# A nanobody against a beta/gamma crystallin-related protein, one trial at a time

The target is a beta/gamma crystallin-related protein from an unclassified *Microcoleus*.

Target sequence: MPPASPVTPIPVVAELYSAVNYGGRKLIIFEDVDNLGTYSAYDNLTSSVKVFAGPNYTPGDKIRLYDTFSGSGAYIELEPGEYPDLAKSHTFANKTSSTRFIKA

Starting nanobody, numbered sequentially from its first residue: EVQLVESGGGLVQPGGSLRLSCTASGMDISDLLLGWYRQAPGNQRELAATISNLGNTYYADSVKGRFTISRDKNTVYLQMNSLKPEDTAVYYCHLLELLGGLRLRQYWGQGTQVTVSS

Here is the predicted structure of the unmutated complex.
């Protein structure tokens, strides 16, 4: 029987949605992304997000969403949770160009 | 009931190639993260490759350029080229399901042995 050990390099998993309330297209990410445009032109589309505590989650782990490519520019940080409307909660809808996963 | 059937392992000489397959039954895997892990004797299990729902791939540095992960309907594949003795391990198919209430569920295959030896 294989061990039930967690997936070691995945502390956080995020679902990025192109419309509010988890509508539109969904992109699942689990690693830093320098250019969301490479994923079916997903640049500047993220309007809602679900952030999951991954198999190797440690409290304080989070995803950072940047408004410029390659982890630069202005950003917001999201801990595991549900974020149905980034325009309303963070003034950050349709701005995300890159992501970074931050270890606590 | 979800079942994962792995195949394609075996004994191969250094420099050879193998193609692993893992077919899921009892569920639709189109929106899951799919991956391959490996565990050599005496080592902890390590991630070799992962592929997202939209086809984005990740590879461990130790296999980058030699292994290719791909997915098709309810099957995930690992094409392993230029095999080295260090690739000798049990390879496990892994599925990560993202559920309501921010829950995750993991599914593991039973493993297939890959042995690279003269």

Every structure and every outcome described here is computed by a prediction model; none has been measured in a laboratory.

## 1. L102G

The first trial makes one substitution in the binder's CDR3 loop, L102G. The result is a poorer predicted binder than the starting design, which remains the best design so far. L102 lies against the target's K50, F52, G81 and E82, while G102 only grazes F52, A53 and E82. Nearby, the binder's L104 also loses its contact with F52. A few contacts appear elsewhere, including one from the backbone of G101, which hydrogen-bonds to E82. Glycine has no side chain to cover this patch, which probably explains the drop.

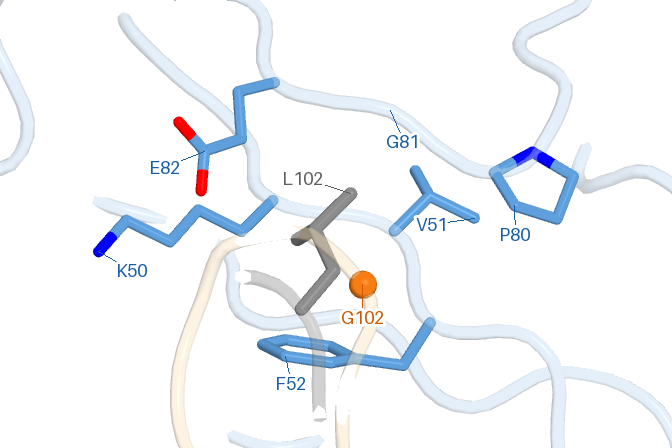
Close-up of L102G, with the old side chain in gray, the new residue in orange and the target's K50, V51, F52, P80, G81 and E82 in blue. In every panel, a dashed line is a polar contact in that particular model; the discussion ignores those that don't recur across predictions.

## 2. L104G

Two positions along CDR3, the substitution is L104G. This design is much less likely to bind, by the model, and is not kept. In the best design so far, L104 is in contact with the target's F52, G54 and P55. With glycine there, the model finds no placement it trusts, so there are no new contacts to compare. The likely reason is again the loss of a hydrophobic side chain, here one that covers F52 and P55.

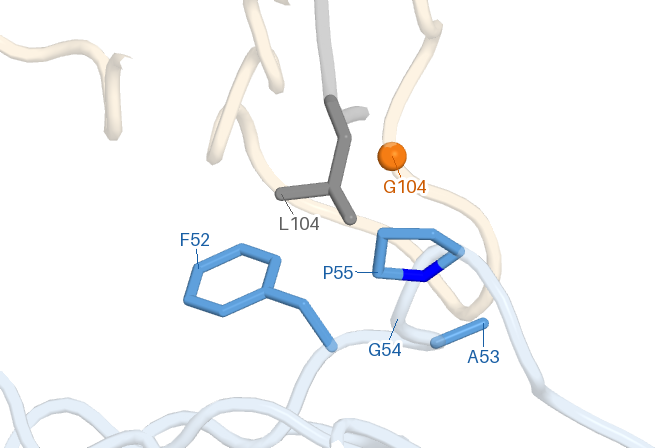
Close-up of L104G, with the target's F52, A53, G54 and P55.

## 3. L33K + T50V + S52A + N53L

This trial combines L33K in CDR1 with T50V, S52A and N53L in CDR2. Together they give a poorer predicted binder, and the best design so far stands. K33 still touches the target's F30 but trades I28 for I10. V50 loses T50's contact with F30, while A52 gains one. The side chain of N53 had hydrogen-bonded to the backbone of K26 and I28; L53 cannot do that, and merely brushes I28. Losing those hydrogen bonds may contribute, but the trial cannot separate the four changes.

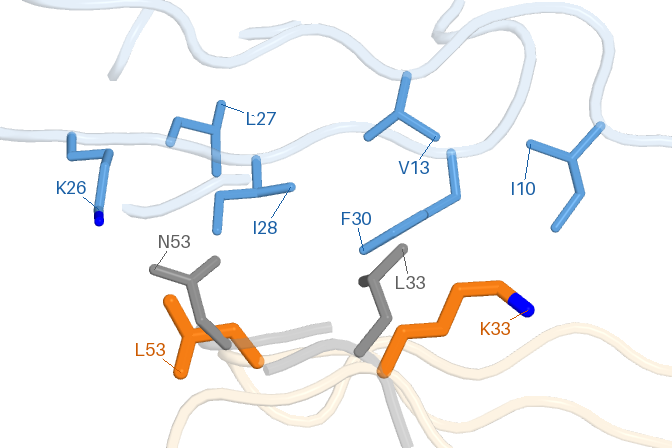
Close-up of L33K and N53L, with the target's I10, V13, K26, L27, I28 and F30.

## 4. L98Y

Here a single CDR3 substitution, L98Y, is tested. It makes a much poorer predicted binder, so L98 stays. That leucine sits among the target's V13, E15, I28 and F52, a mostly hydrophobic setting. With tyrosine, the model no longer commits to a binding arrangement. Tyrosine is larger and carries a polar hydroxyl group, and one or both may suit this spot badly.

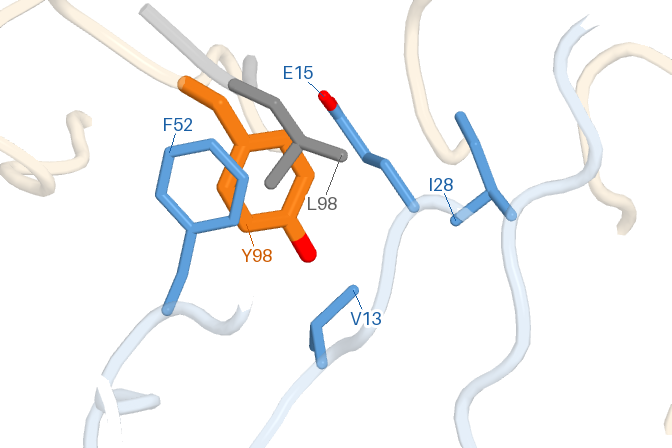
Close-up of L98Y, with the target's V13, E15, I28 and F52.

## 5. N53W + T57Y + R103Y

Three aromatic residues come in at once: N53W and T57Y in CDR2, and R103Y in CDR3. By the model, the combination is far less likely to bind than the best design so far, and it is dropped. N53 is the main contact at stake, through its hydrogen bonds to the backbone of the target's K26 and I28. T57 and R103 only skim E31 and F52. No reliable pose emerges for the variant. Tryptophan's bulk at position 53 is one possible cause, but the other two changes are not ruled out.

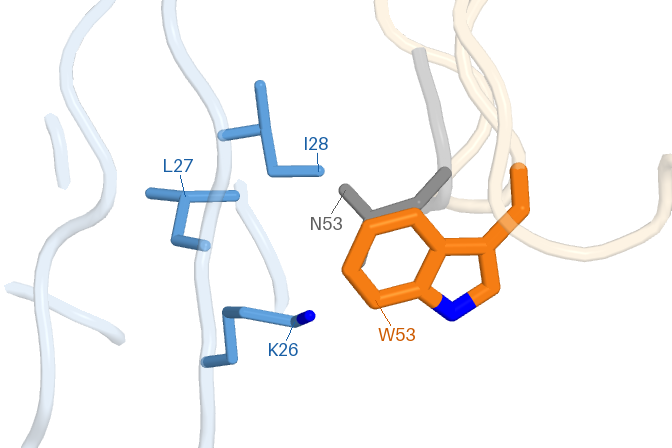
Close-up of N53W, with the target's K26, L27 and I28.

## 6. L33W + S52T + N53P + Q106Y

This set spans three loops: L33W in CDR1, S52T and N53P in CDR2, and Q106Y in CDR3. It is a better predicted binder, and all four substitutions are carried forward. W33 keeps the target's F30 and reaches T8 and I10, though it gives up I28. T52 hydrogen-bonds to E31. P53 gives up N53's hydrogen bonds and rests against F30, while Y106 keeps the contact with P55.

The pose also shifts: L54 moves from L27 to Y39, and N56 from Y39 to E31. Tryptophan's broad aromatic surface plausibly suits this hydrophobic area, but no single change can claim the gain.

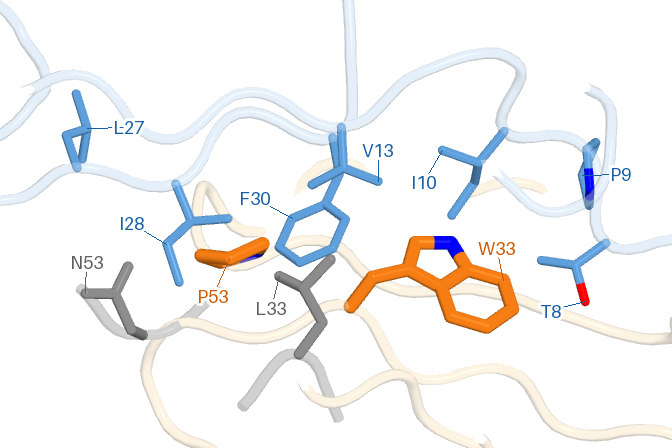
Close-up of L33W and N53P, with the target's T8, P9, I10, V13, L27, I28 and F30.

## 7. Y58E

The substitution is Y58E, at the end of CDR2. The model rates it about level with the best design so far, which therefore stays unchanged, with Y58 in place. In the current pose neither Y58 nor E58 holds a lasting contact with the target. The one difference is that the binder's L54 now also meets E31. A side chain that touches little has little to lose, which fits the flat result.

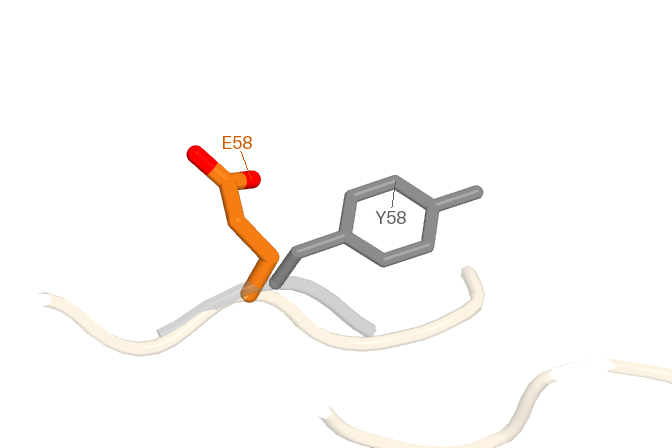
Close-up of Y58E, where no target residue is close enough to be drawn.

## 8. D31F + T52K + L54V + L96F

Four substitutions arrive together: D31F in CDR1, T52K and L54V in CDR2, and L96F in CDR3. The outcome is a much poorer predicted binder, and none is kept. K52 loses T52's hydrogen bond to the target's E31, and V54 loses L54's contact with Y39. F96 leaves P55 for V13, I28 and F30, but it does so in a different overall pose. The new hydrophobic contacts evidently do not make up for the rest, and the trial does not show which change does the damage.

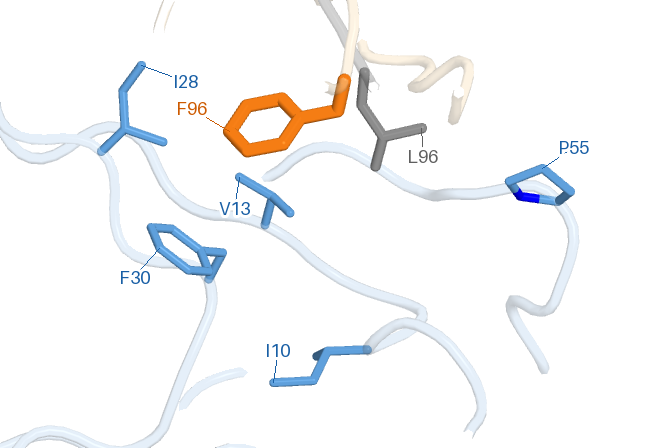
Close-up of L96F, with the target's I10, V13, I28, F30 and P55.

## 9. L32T + W33F + L54S + L99F

This trial changes L32T and W33F in CDR1, L54S in CDR2 and L99F in CDR3. The model considers it far less likely to bind, so the best design so far holds. T32 loses contact with the target's F30. F33 gives up T8 and I10 for V13 and I28, and S54 loses Y39. As the pose shifts, D31 gains a salt bridge with K26, but T52 loses its hydrogen bond to E31. Two leucines become small polar residues, which may weaken the hydrophobic contact, though W33F could matter as well.

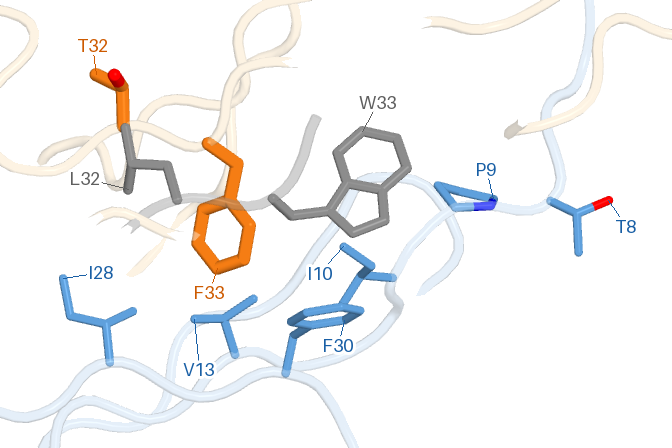
Close-up of W33F and L32T, with the target's T8, P9, I10, V13, I28 and F30.

## 10. L32M + Y58E + E97R

Y58E returns, now alongside L32M in CDR1 and E97R in CDR3. This is a better predicted binder, and all three substitutions are carried forward. The altered positions explain little: M32 touches the target's F30 more lightly than L32 did, and neither E58 nor R97 makes a steady contact. The gains are at their neighbors, where P53 adds I28, L96 adds F30 and N56 hydrogen-bonds to Y39. Y58E alone made no difference on this same background, so the improvement seems to need L32M, E97R or the combination.

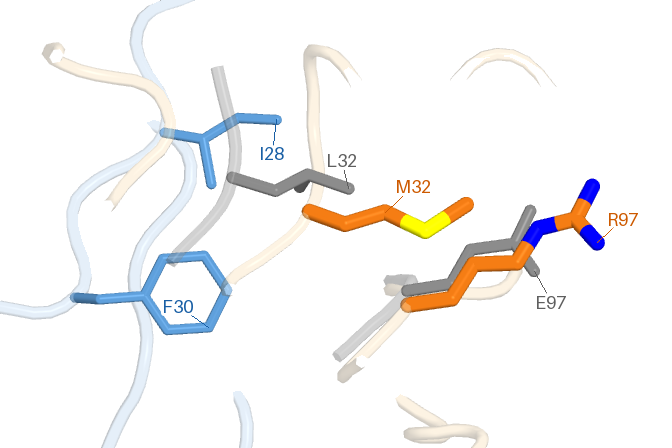
Close-up of L32M and E97R, with the target's I28 and F30.

## 11. T52N + N56R + L98A + L102Q

Two CDR2 substitutions, T52N and N56R, join two in CDR3, L98A and L102Q. Together they make a much poorer predicted binder, and the best design so far is unchanged. All four original residues have contacts to lose: T52 with the target's E31, N56 with Y39, L98 with a group that includes V13, I28 and F52, and L102 with K50, F52, G81 and E82. The model offers no dependable pose for the variant. Shrinking one leucine and making another polar probably hurts, but the CDR2 changes may too.

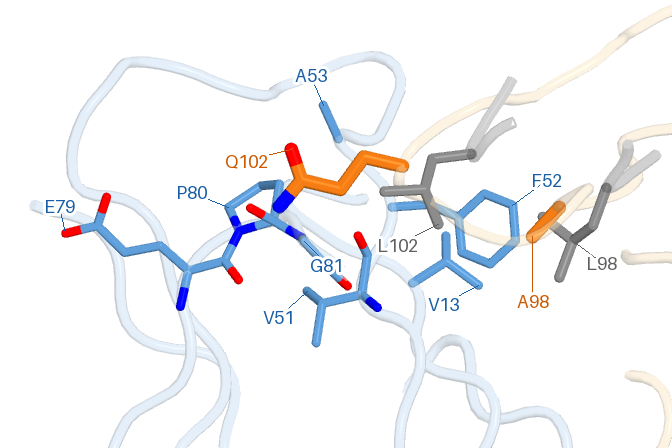
L98A and L102Q laid onto the earlier design's pose, with the target's V13, V51, F52, A53, E79, P80 and G81.

## 12. W33N

A single CDR1 substitution, W33N, is tried. It is far less likely to bind, by the model, and W33 remains. The tryptophan lies against the target's T8, I10 and F30; with asparagine, the prediction does not settle on a credible pose. Asparagine is small and polar, and likely a poor stand-in for a large aromatic side chain beside I10 and F30.

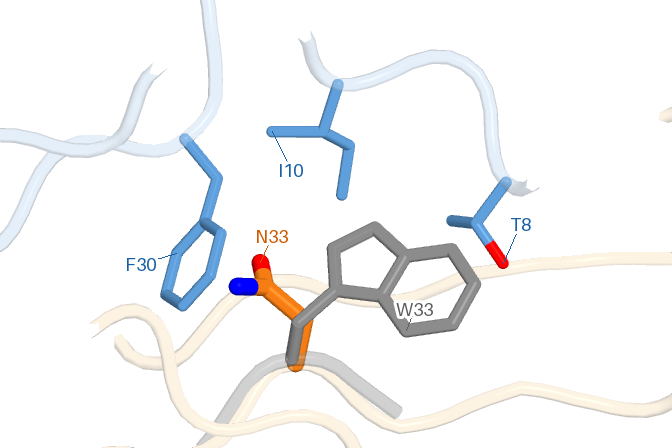
W33N laid onto the earlier design's pose, with the target's T8, I10 and F30.

## 13. P53M + N56K + L102I + L104M

The substitutions are P53M and N56K in CDR2, with L102I and L104M in CDR3. The set is a much poorer predicted binder and is set aside. Before the change, P53 meets the target's I28 and F30, N56 hydrogen-bonds to Y39, and the two leucines cover the area around F52. Afterwards there is no pose worth reading. Three of the four swaps stay hydrophobic, so side-chain shape may matter here as well as hydrophobicity, unless N56K alone is to blame.

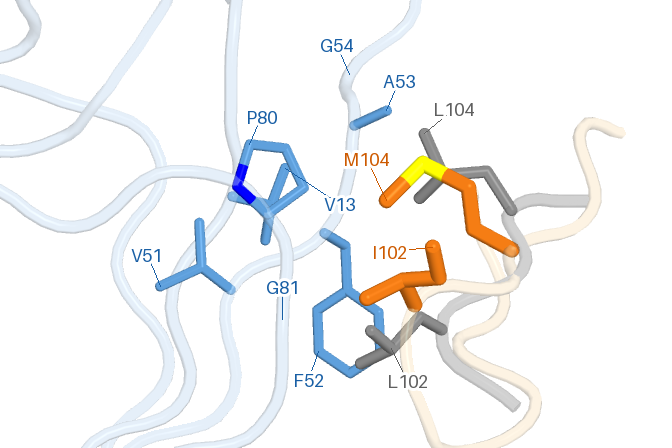
Close-up of L102I and L104M, with the target's V13, V51, F52, A53, G54, P80 and G81.

## 14. P53R + L54R + R103K

CDR2 takes two arginines, P53R and L54R, while CDR3 takes R103K. The model predicts a much poorer binder, and the best design so far stays. R53 loses P53's contacts with the target's I28 and F30. R54 keeps Y39 and gains a hydrogen bond to S40, but gives up L27 and I29. K103 skims F52 much as R103 did. Placing charge where hydrophobic side chains had been is the likely problem, though the two arginines are not separated here.

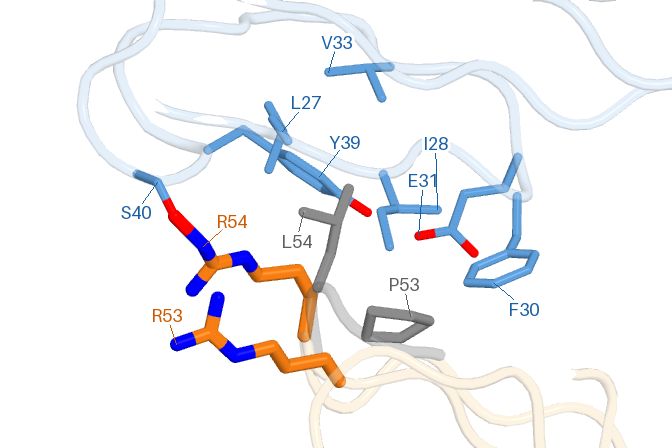
Close-up of L54R and P53R, with the target's L27, I28, F30, E31, V33, Y39 and S40.

## 15. L54A + L96A + L99F

This trial pairs two alanines, L54A in CDR2 and L96A in CDR3, with L99F in CDR3. It comes out as a much poorer predicted binder, and nothing is kept. L54 had covered the target's L27, I29 and Y39, and L96 had covered F30 and P55; L99 only brushes F52. The variant has no pose firm enough to compare. Alanine's smaller side chain probably leaves some of that surface uncovered, but the share of each change is unknown.

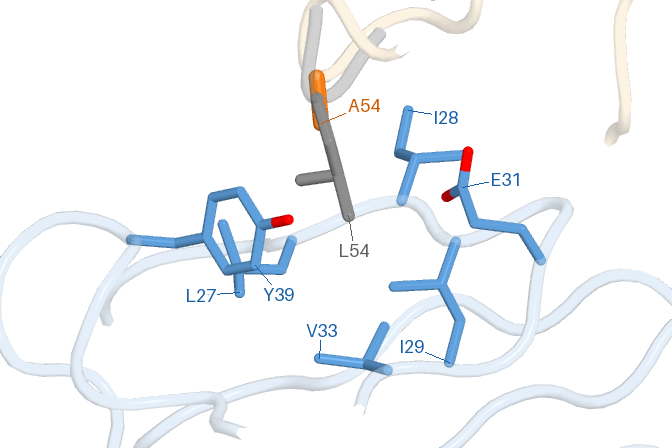
L54A laid onto the earlier design's pose, with the target's L27, I28, I29, E31, V33 and Y39.

## 16. D31T + L96I + L98E

D31T in CDR1 is combined with L96I and L98E in CDR3. The trio is far less likely to bind, according to the model, and the best design so far is retained. E98 forms a salt bridge with the target's K26 and still touches F52, but it loses V13, I28 and F30 and sits close to E15, which has the same charge. I96 keeps F30 and loses P55, and T31 touches I28 only lightly. The pose shifts, costing W33 and Y37 their contacts with T8. Repulsion between E98 and E15 is a plausible contributor, not an isolated one.

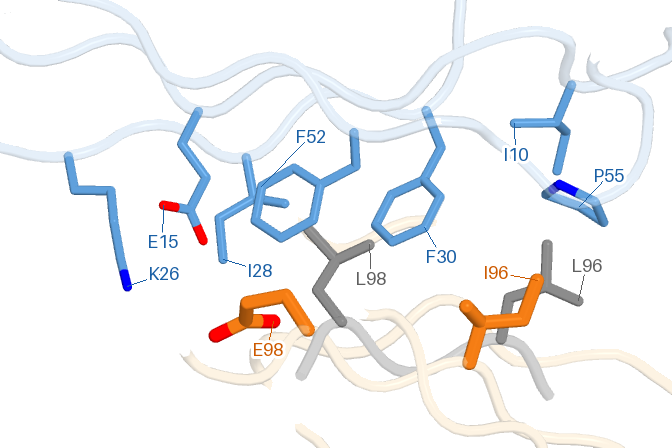
Close-up of L98E and L96I, with the target's I10, E15, K26, I28, F30, F52 and P55.

## 17. N56D + L96Q + L104A + Y106H

One CDR2 substitution, N56D, accompanies three in CDR3: L96Q, L104A and Y106H. The combination is a much poorer predicted binder, so all four original residues stay. They connect to the target at Y39 (N56), F30 and P55 (L96), F52, G54 and P55 (L104), and P55 again (Y106). No trustworthy pose replaces these contacts. Trimming L104 and making position 96 polar both reduce hydrophobic surface, a likely but unproven cause.

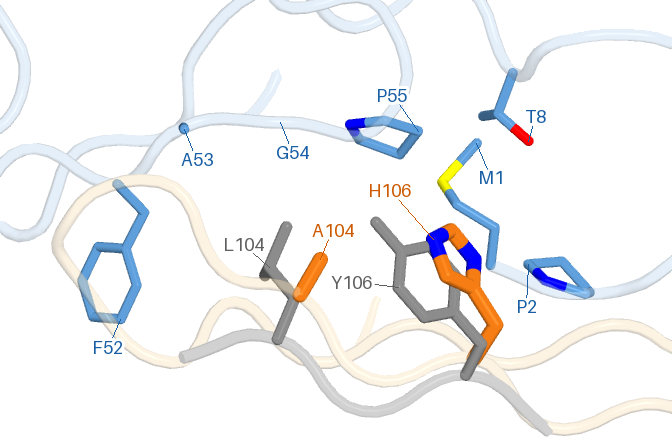
Y106H and L104A laid onto the earlier design's pose, with the target's M1, P2, T8, F52, A53, G54 and P55.

## 18. L54R

L54R is now tested alone. It is a much poorer predicted binder, and L54 stays. The leucine touches the target's L27, I29 and Y39; with arginine, the model cannot place the binder with confidence. A charged side chain probably fits badly beside L27 and I29. This also suggests that L54R alone could account for much of the earlier failure alongside P53R and R103K.

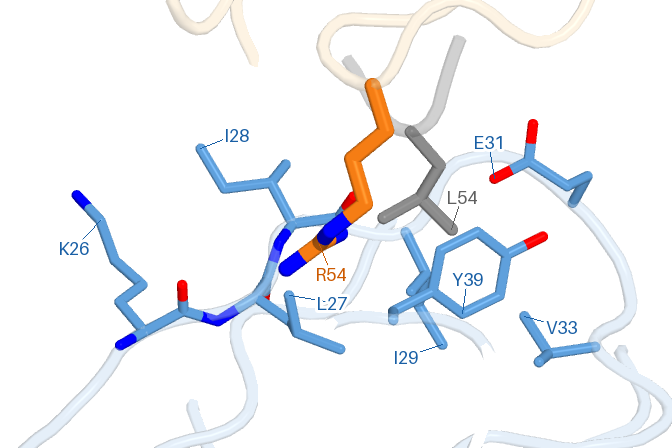
L54R laid onto the earlier design's pose, with the target's K26, L27, I28, I29, E31, V33 and Y39.

## 19. L96I

L96I, in CDR3, is also tested by itself. It is a better predicted binder and is carried forward. I96 keeps the contact with the target's F30 but loses P55, and the binder's L47 loses P9. Fewer contacts do not explain a gain, so the reason stays open; isoleucine differs from leucine only in shape. The result also makes L96I an unlikely culprit in its earlier failure with D31T and L98E.

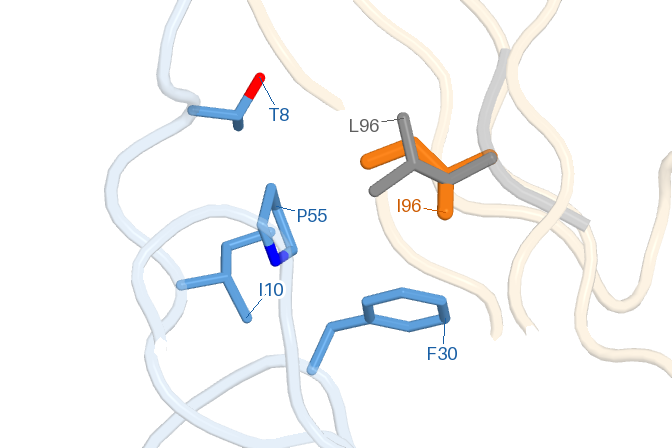
Close-up of L96I, with the target's T8, I10, F30 and P55.

## The overall best design

The design from this last trial is the best overall, and a much better predicted binder than the starting nanobody. It carries eight substitutions: L32M, L33W, S52T, N53P, Y58E, L96I, E97R and Q106Y.

Final nanobody: EVQLVESGGGLVQPGGSLRLSCTASGMDISDMWLGWYRQAPGNQRELAATITPLGNTEYADSVKGRFTISRDKNTVYLQMNSLKPEDTAVYYCHLIRLLGGLRLRYYWGQGTQVTVSS

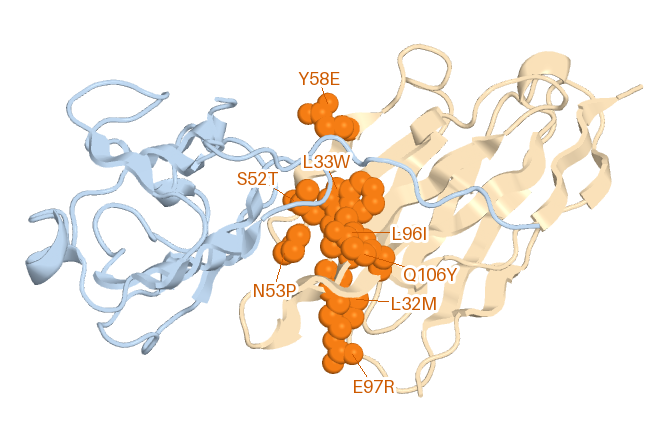
The whole final complex, with the target in pale blue, the binder in pale orange and the side chains that differ from the start as orange spheres.

## What this target wants from a binder

The predictions favor a hydrophobic core built on the target's I28, F30 and F52. Leucine is the best choice seen at binder positions 98, 102 and 104. Single substitutions to tyrosine at 98 and to glycine at 102 or 104 all hurt, and every other replacement there fails too, though only in combinations.

Position 54 also favors leucine, beside L27, I29 and Y39; arginine alone is enough to spoil it. Position 33 favors tryptophan against T8, I10 and F30, and asparagine is a poor replacement. At position 96, isoleucine beats leucine. Phenylalanine, alanine and glutamine appear there only in failed combinations, so the case against each is weaker.

Around this core, the model favors a few polar contacts: T52 with E31, and N56 with Y39. Proline at 53 and tyrosine at 106 belong to a successful set, but their own contributions are unknown. The same is true of M32 and R97, while E58 looks neutral by itself.

What the predictions warn against is charge, or loss of side-chain bulk, in the hydrophobic core. A new salt bridge is no guarantee either: the two that form with K26 along the way both appear in much poorer predicted binders.